The surface covered by this minibinder lies toward the C-terminus of adenosylcobinamide kinase from Eubacteriales. It takes in a stretch of β-strands, their connecting loop and the side of a nearby helix.

Target sequence: MLALITGGSGSGKSAWAEGLTTALCPGEKIYWATMAPGGAEADKRIARHRSLRAGKGFSTLERPGIPTPEEILAGSTVLLEDLSNLLANLLFSPEPPTDPVSAVLEGLNTLLPRCGHLIIVSNEIFSDGRSYDPHTTAFVTALAALNRELARRADLVAEVVCGLPLVLKGALPPCEIPS

Starting binder, a helical chain of 69 residues: SIEALIAEILRTDDPERRARLLAELQRAVRPYLQELLIAAGGSPEARRIVAMFRELLERLAREGRLPPR

Predicted complex (target, then binder):
Amino acid sequence: MLALITGGSGSGKSAWAEGLTTALCPGEKIYWATMAPGGAEADKRIARHRSLRAGKGFSTLERPGIPTPEEILAGSTVLLEDLSNLLANLLFSPEPPTDPVSAVLEGLNTLLPRCGHLIIVSNEIFSDGRSYDPHTTAFVTALAALNRELARRADLVAEVVCGLPLVLKGALPPCEIPS
Amino acid sequence: SIEALIAEILRTDDPERRARLLAELQRAVRPYLQELLIAAGGSPEARRIVAMFRELLERLAREGRLPPR
């Protein structure tokens, strides 16, 4: 199953997405961490979160870019945290792709045959009419396009608001989702 | 209407009734949420309706009145 989970900052989307991933795969599952390492405080936060997730059966794959299919054990359930960091890492790399939306989508397509389930955490993009610098505008525009295309392709799309999962497409699995 | 559902959800003291009304509201708002996510920004109506819905959920959360999942 391909799932897209969206929400704002502090929405509870990450906790809910971890619960969904656990409900789909109670055993070994992969947390694909897209945050680039940096600084002692960032590294401490990453280590703390890895320890908490290990208690839930997650192994952590620290890859700011798109991993090779061989890094994903066939049939694995994968939680991508998160799409906005992945896009930022590609867009602001030394050699950014000409079409960052297609680059992400093609990269994910190479991984999908390896995944039993792929759960993608993303951010909501609101049109607020504000003018941004060119780099921020490019990021927001590309993330919005990614969210739209992934929502078209996904079997399940949900938005999390105040911890409440709102199903926008598909249906929740018949399993209980831990809170 | 969506406004009428929001008003009733805020008015009721029965958690089970609130949960049923919230489920009904979610079904009514779902096309507008989908429009905003899929159709790049959506219509002014979709933005207004979704804003009202999010304000309701935020208010219920602050008041400890959201139903369990």
């Amino acid at each position: 199953m391909l799932a897209l989970i969206t929400g704002g900052s502090g929405s509870g989307k990450s906790a809910w997405a971890e619960g969904l991933t656990t409900a789909l795969c109670p055993g070994e599952k992969i947390y694909w961490a897209t945050m680039a390492p940096g600084g002692a405080e960032a590294d401490k936060r990453i280590a703390r979160h890895r320890s908490l997730r290990a208690g839930k059966g997650f192994s952590t794959l620290e890859r700011p870019g798109i991993p090779t299919p061989e890094e994903i054990l066939a049939g694995s359930t994968v939680l991508l945290e998160d799409l906005s960091n992945l896009l930022a890492n590609l867009l602001f790399s030394p050699e950014p792709p000409t079409d960052p939306v297609s680059a992400v989508l093609e990269g994910l397509n190479t991984l999908l045959p390896r995944c039993g389930h792929l759960i993608i955490v993303s951010n909501e993009i609101f049109s607020d009419g504000r003018s941004y610098d060119p780099h921020t505008t490019a990021f927001v525009t590309a993330l919005a396009a990614l969210n739209r295309e992934l929502a078209r392709r996904a079997d399940l799309v949900a938005e999390v608001v105040c911890g409440l999962p709102l199903v926008l497409k598909g249906a929740l699995p018949p399993c209980e989702i831990p809170s | 209407s969506i406004e009428a559902l929001i008003a009733e959800i805020l008015r009721t003291d029965d958690p089970e009734r609130r949960a049923r009304l919230l489920a009904e509201l979610q079904r009514a708002v779902r096309p507008y949420l989908q429009e905003l996510l899929i159709a790049a920004g959506g219509s002014p109506e979709a933005r207004r309706i979704v804003a009202m819905f999010r304000e309701l959920l935020e208010r219920l959360a602050r008041e400890g009145r959201l139903p369990p999942r």

All structures here are computed, and every verdict on binding is a prediction drawn from the modelled interface, not a measurement. Each candidate is compared with the reference, the best design up to that point. Mutations always belong to the binder, and target residues are identified as such.

## Candidate 1: L57I

Leu57 lies in helix 3, with no assignable contacts because the starting binder cannot be placed reliably on the target. L57I renders the binder more potent in predicted binding and becomes the reference. The complex is now well defined, with Ile57 against target Val161 and Leu164. Isoleucine is the same size as leucine but branches nearer the backbone, so shape probably accounts for the gain.

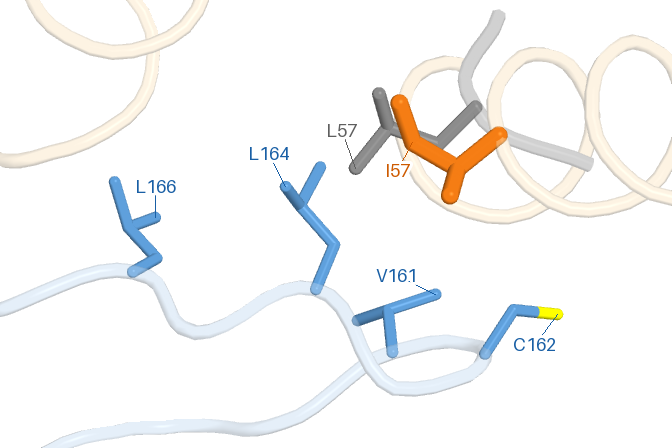
L57I beside target Val161, Cys162, Leu164 and Leu166, with the old side chain gray, the new one orange and target residues blue. Here and below, any dashes link polar atoms that lie close in one sampled model; a bond that most other predictions lack is treated as absent in the text.

## Candidate 2: Q26W/L66F

Gln26 in helix 2 rests on target Leu166, while loop residue Leu66 grazes target Cys162. In terms of predicted binding, Q26W/L66F is a large step backward. The binder no longer has a dependable placement. Either ring may crowd the interface, but their effects cannot be separated.

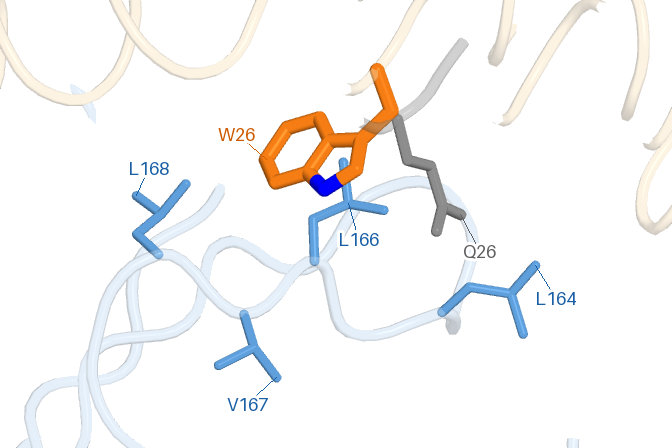
Q26W with target Leu164, Leu166, Val167 and Leu168.

## Candidate 3: R30N/L66I

Arg30 in helix 2 hydrogen-bonds to the backbone of target Val167 and lies against target Leu168; Leu66 brushes target Cys162. With R30N/L66I, the modelled complex seems more loosely bound. Its geometry becomes uncertain. Short, polar asparagine may cover the target leucine poorly, although L66I could also be responsible.

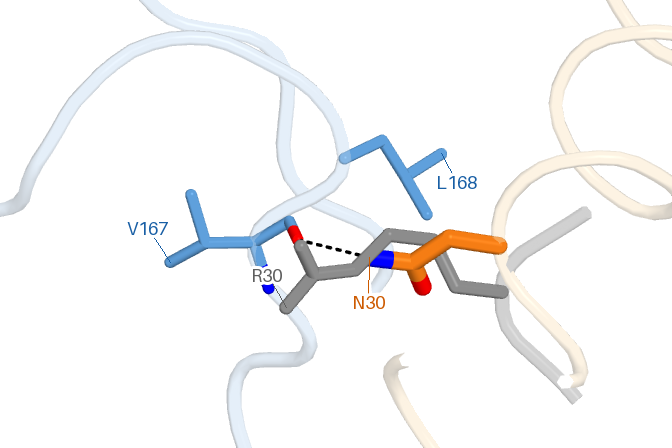
R30N near target Val167 and Leu168.

## Candidate 4: E58L

Glu58 in helix 3 leans on target Cys162. The prediction flags E58L as a possible loss of affinity. No trustworthy arrangement emerges, so contacts cannot explain the result. The position may prefer a flexible side chain whose polar tip can face water.

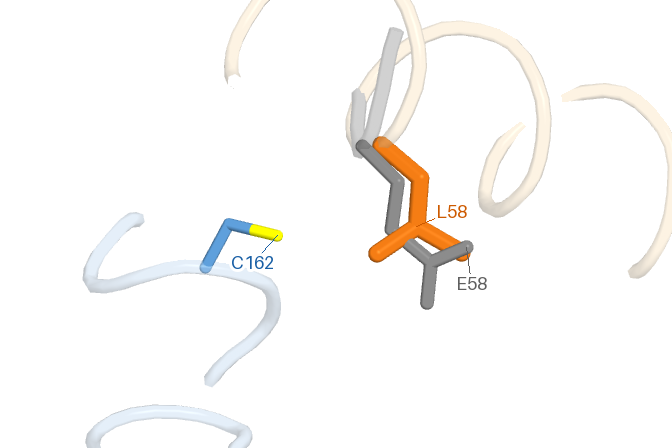
E58L next to target Cys162.

## Candidate 5: A40P

Ala40 occupies a loop and has no consistent partner on the target. A40P leaves the binder neither more nor less potent in predicted binding, and is not kept. Pro40 reaches target Ala144, while binder Leu33 parts from target Leu166, changes that may offset each other.

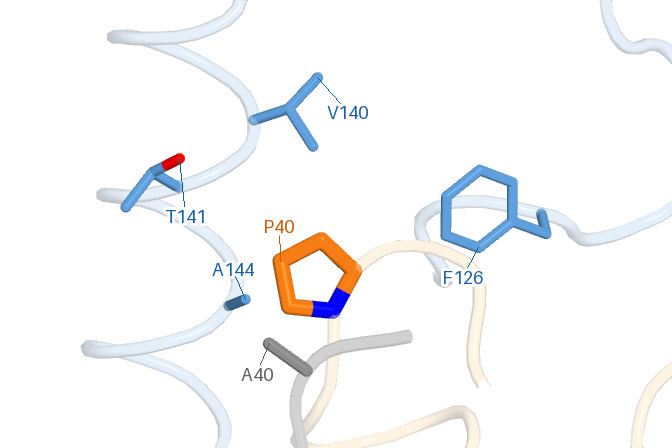
A40P with target Phe126, Val140, Thr141 and Ala144.

## Candidate 6: R54L/I57F

In helix 3, Arg54 forms salt bridges with target Glu124 and Glu159 and touches target Phe126 and Val161. Ile57 sits on target Val161 and Leu164. For computed binding, R54L/I57F is a step back from the reference. The binder's position is no longer clear. Leucine cannot pair with the glutamates and phenylalanine may be too bulky, so either could cause the loss.

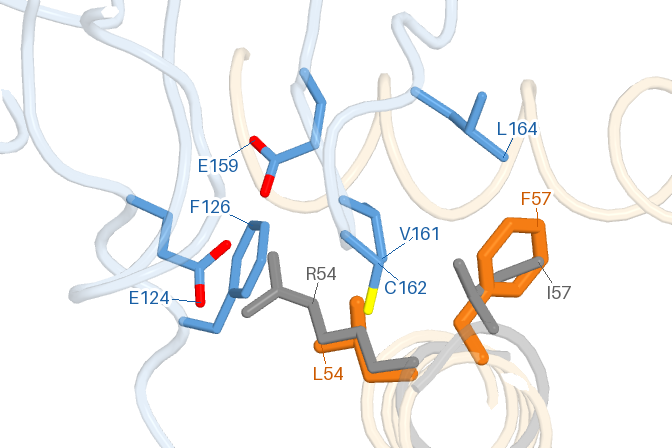
R54L/I57F among target Glu124, Phe126, Glu159, Val161 and Leu164.

## Candidate 7: L33A/Q34Y

In helix 2, Leu33 contacts target Leu166 and Leu168, and Gln34 hydrogen-bonds to the backbone of the latter. With L33A/Q34Y, the modelled complex seems far more tightly bound, and this candidate becomes the reference.

Ala33 still meets target Leu168, and Tyr34 lies across target Leu168 and Lys169. Binder Gln26 gains a hydrogen bond to the backbone of target Pro165. Binder Arg30 trades its hydrogen bond with target Val167 for packing against target Val167 and Lys169, while binder Ile38 leaves target Arg148. The smaller alanine may let the helix resettle as tyrosine adds surface, but neither mutation is tested alone.

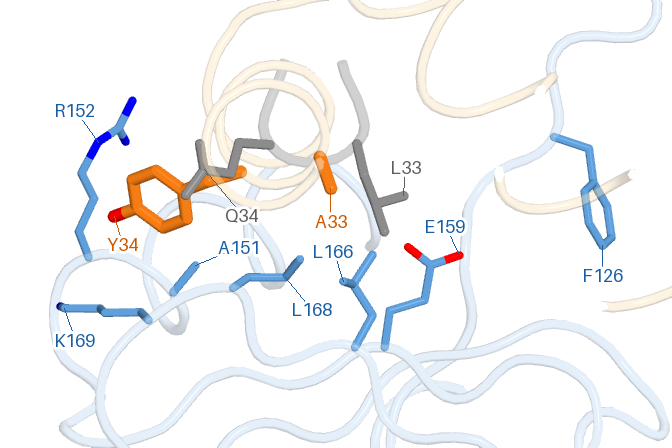
L33A/Q34Y with target Ala151, Arg152, Leu166, Leu168 and Lys169.

## Candidate 8: F53I

Phe53 in helix 3 covers target Leu166. F53I is flagged for a large loss of predicted affinity. Ile53 only skims that leucine, which binder Ile57 now contacts, and binder Arg54 loses touch with target Val161. Since isoleucine is also hydrophobic, the ring's reach and breadth are probably what is missed.

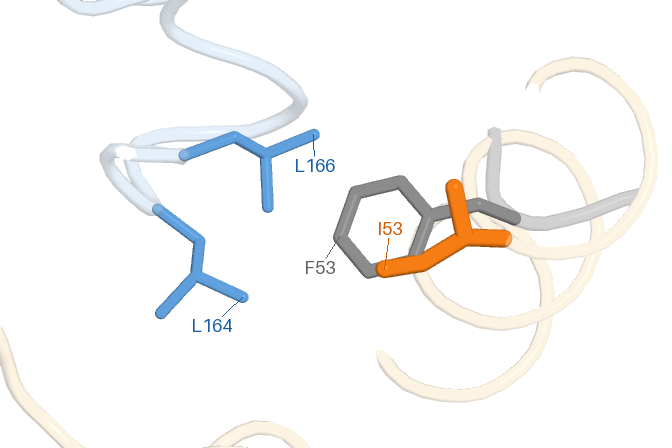
F53I beside target Leu164 and Leu166.

## Candidate 9: A40P

Loop residue Ala40 makes no lasting target contact in the current reference either. Here A40P renders the binder neither stronger nor weaker in expected binding, so alanine stays. Pro40 now touches target Arg148, a peripheral contact that apparently adds little.

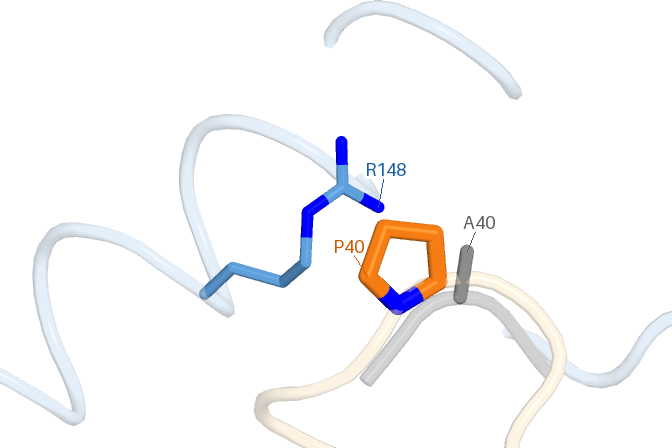
A40P near target Arg148.

## Candidate 10: L37Y

Leu37 in helix 2 nestles against target Ala151 and Leu168. In terms of predicted binding, L37Y is a major setback. Tyr37 contacts target Leu168 and Glu159, hydrogen-bonding to the glutamate, and binder Ile38 reaches target Ala151 and Val157. However, binder Tyr34 comes away from target Leu168 and Lys169, and binder Arg30 loses a hydrogen bond to the backbone of target Leu168. Making room for the ring seems to cost more than the new contacts repay.

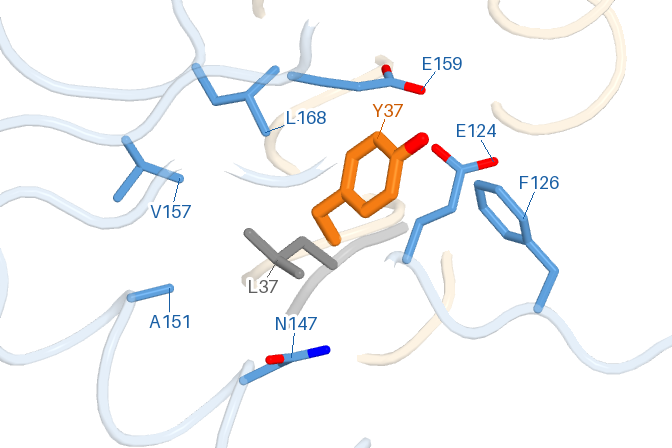
L37Y amid target Asn147, Ala151, Val157, Glu159 and Leu168.

## Candidate 11: F53N/I57N

Phe53 and Ile57 together cover target Val161, Leu164 and Leu166. With F53N/I57N, the computed complex seems much more loosely bound. Asn53 finds no stable partner, and Asn57 retains only target Val161. Helix 2 contacts also shift, with binder Gln26 losing its hydrogen bond to target Pro165. Small amides are probably poor cover for this nonpolar patch.

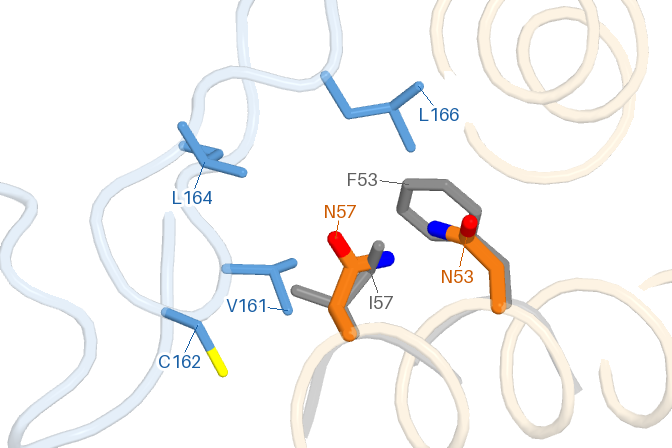
F53N/I57N facing target Val161, Cys162, Leu164 and Leu166.

## Candidate 12: R30V/F53Y

Arg30 runs along target Val167, Leu168 and Lys169, hydrogen-bonding to the backbone of target Leu168 and Gly170. Phe53 rests on target Leu166. The prediction flags R30V/F53Y as a possible gain in affinity, and both mutations enter the reference.

Val30 sits against target Leu166 and Leu168, Tyr53 preserves the ring contact, and binder Leu37 picks up target Asn147. Compact nonpolar packing may compensate for the lost hydrogen bonds, though the credit cannot be divided between the mutations.

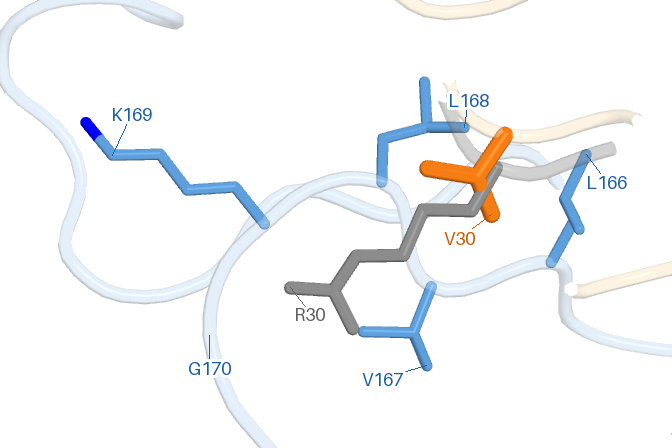
R30V alongside target Leu166 through Gly170.

## Candidate 13: L37W/A61W

Leu37 now contacts target Asn147 and Ala151, and Ala61 in helix 3 meets target Cys162. L37W/A61W is predicted to make the binder less potent. Trp37 lies on target Glu124 and Phe126 instead, Trp61 keeps the cysteine contact, and binder Leu66 reaches target Leu164. Tryptophan may not fit where Leu37 sits, although A61W could contribute to the loss.

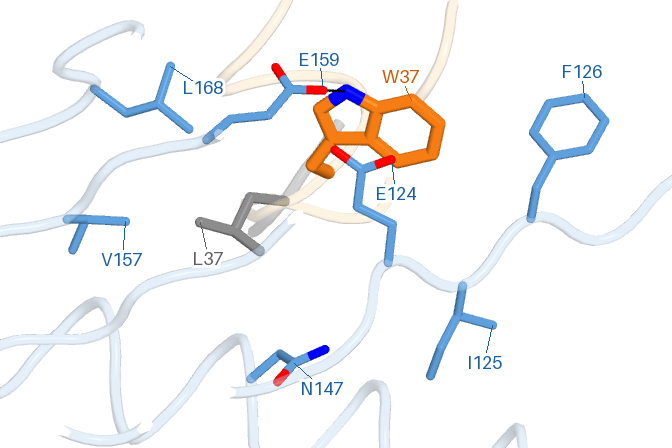
L37W with target Glu124, Phe126, Asn147 and Glu159.

## Candidate 14: Y34F/E58R

In this reference, Tyr34 only brushes target Ala151, Arg152, Leu168 and Lys169, while Glu58 rests on target Cys162. For predicted binding, Y34F/E58R is neither a gain nor a loss, and the reference stands. Phe34 settles against target Leu168 and Lys169, and Arg58 maintains the cysteine contact. Unless the effects cancel, neither the hydroxyl at position 34 nor the sign of the charge at 58 seems important.

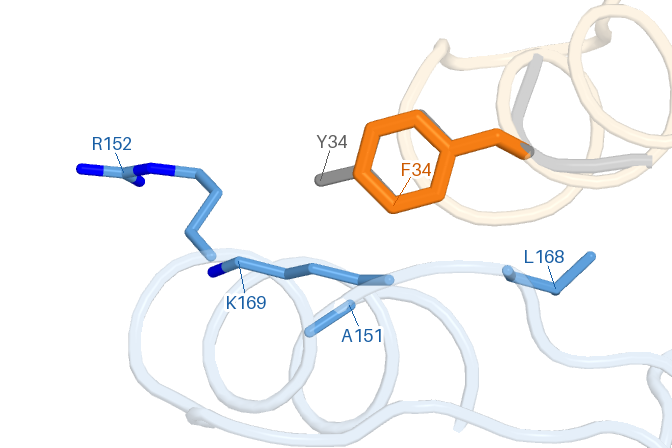
Y34F near target Ala151, Arg152, Leu168 and Lys169.

## Candidate 15: L22F/Y53R

Leu22 in helix 2 just reaches target Leu164, and Tyr53 covers target Leu166. With L22F/Y53R, the modelled complex appears far more loosely held. Phe22 presses on target Leu164, and Arg53 adds a salt bridge to target Glu159 while still touching target Leu166. Meanwhile, binder Ile57 shifts from target Leu164 to Cys162, which binder Glu58 releases. A salt bridge may be a poor exchange for the ring, or Phe22 may displace Ile57.

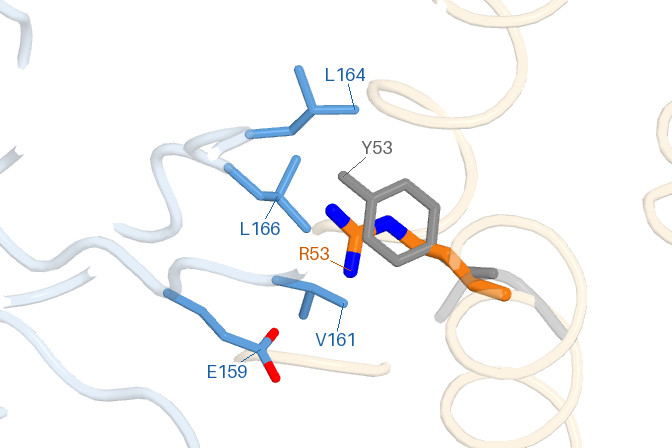
Y53R beside target Glu159, Val161, Leu164 and Leu166.

## Candidate 16: L37F/I57W

Leu37 touches target Asn147 and Ala151, and Ile57 touches target Val161 and Leu164. The calculation flags a possible large drop in affinity for L37F/I57W. Phe37 moves onto target Leu168, which binder Val30 loses. Trp57 keeps isoleucine's partners, but binder Ala61 separates from target Cys162. Either larger side chain could be propping its neighbours away from the surface.

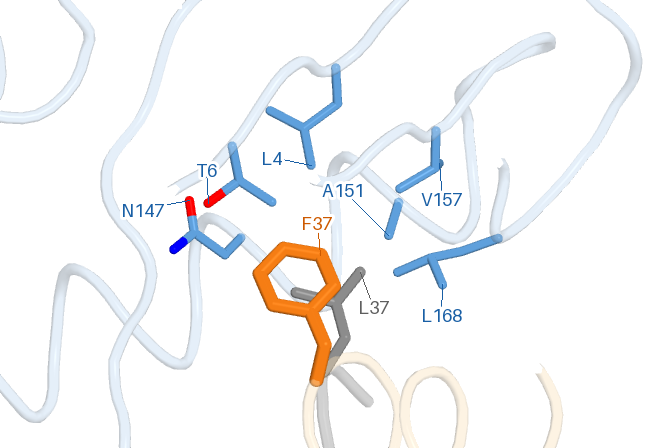
L37F among target Asn147, Ala151, Val157 and Leu168.

## Candidate 17: R69M

Arg69, at the binder's C-terminus, makes glancing contact with target Glu176. R69M leaves predicted potency essentially unchanged and is not adopted. Met69 lies against target Gly163, but this tail probably contributes little with either residue.

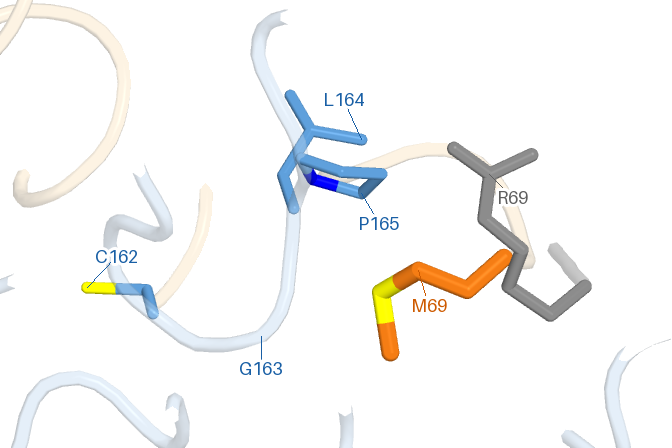
R69M with target Cys162, Gly163, Leu164 and Pro165.

## The resulting interface

The best design is candidate 12, which carries R30V/L33A/Q34Y/F53Y/L57I relative to the start. Its interface is modelled with confidence, and its predicted binding is far better than that of the starting binder.

Final sequence: SIEALIAEILRTDDPERRARLLAELQRAVVPYAYELLIAAGGSPEARRIVAMYRELIERLAREGRLPPR

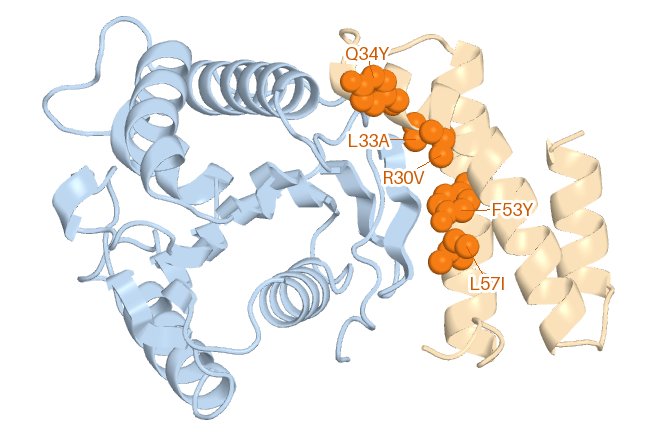
The whole final complex, with the target pale blue, the binder pale orange and side chains that differ from the start as orange spheres.

The predictions favor a binder that closely covers target Val161, Leu164, Leu166 and Leu168. On helix 3, this means isoleucine at position 57 and phenylalanine or tyrosine at 53. Binder Arg54 pairs with target Glu124 and Glu159 and seems worth retaining, though it is never replaced alone. Binder Glu58 and Ala61 meet target Cys162, with a long, charged side chain apparently suiting position 58 better than leucine.

On helix 2, the favored arrangement has Gln26 hydrogen-bonded to the backbone of target Pro165, compact Val30 and Ala33 against target Leu168, an aromatic residue at 34, and Leu37 against target Asn147 and Ala151. The evidence for positions 26, 30, 33 and 34 comes only from paired mutations.

The predictions argue against aromatic residues at position 37, against removing the ring at 53 and, less directly, against bulky or polar residues at 57. Changes at loop positions 40 and 69 offer little. Above all, they disfavor adding a hydrogen bond or salt bridge at the expense of close packing on the target's nonpolar strands.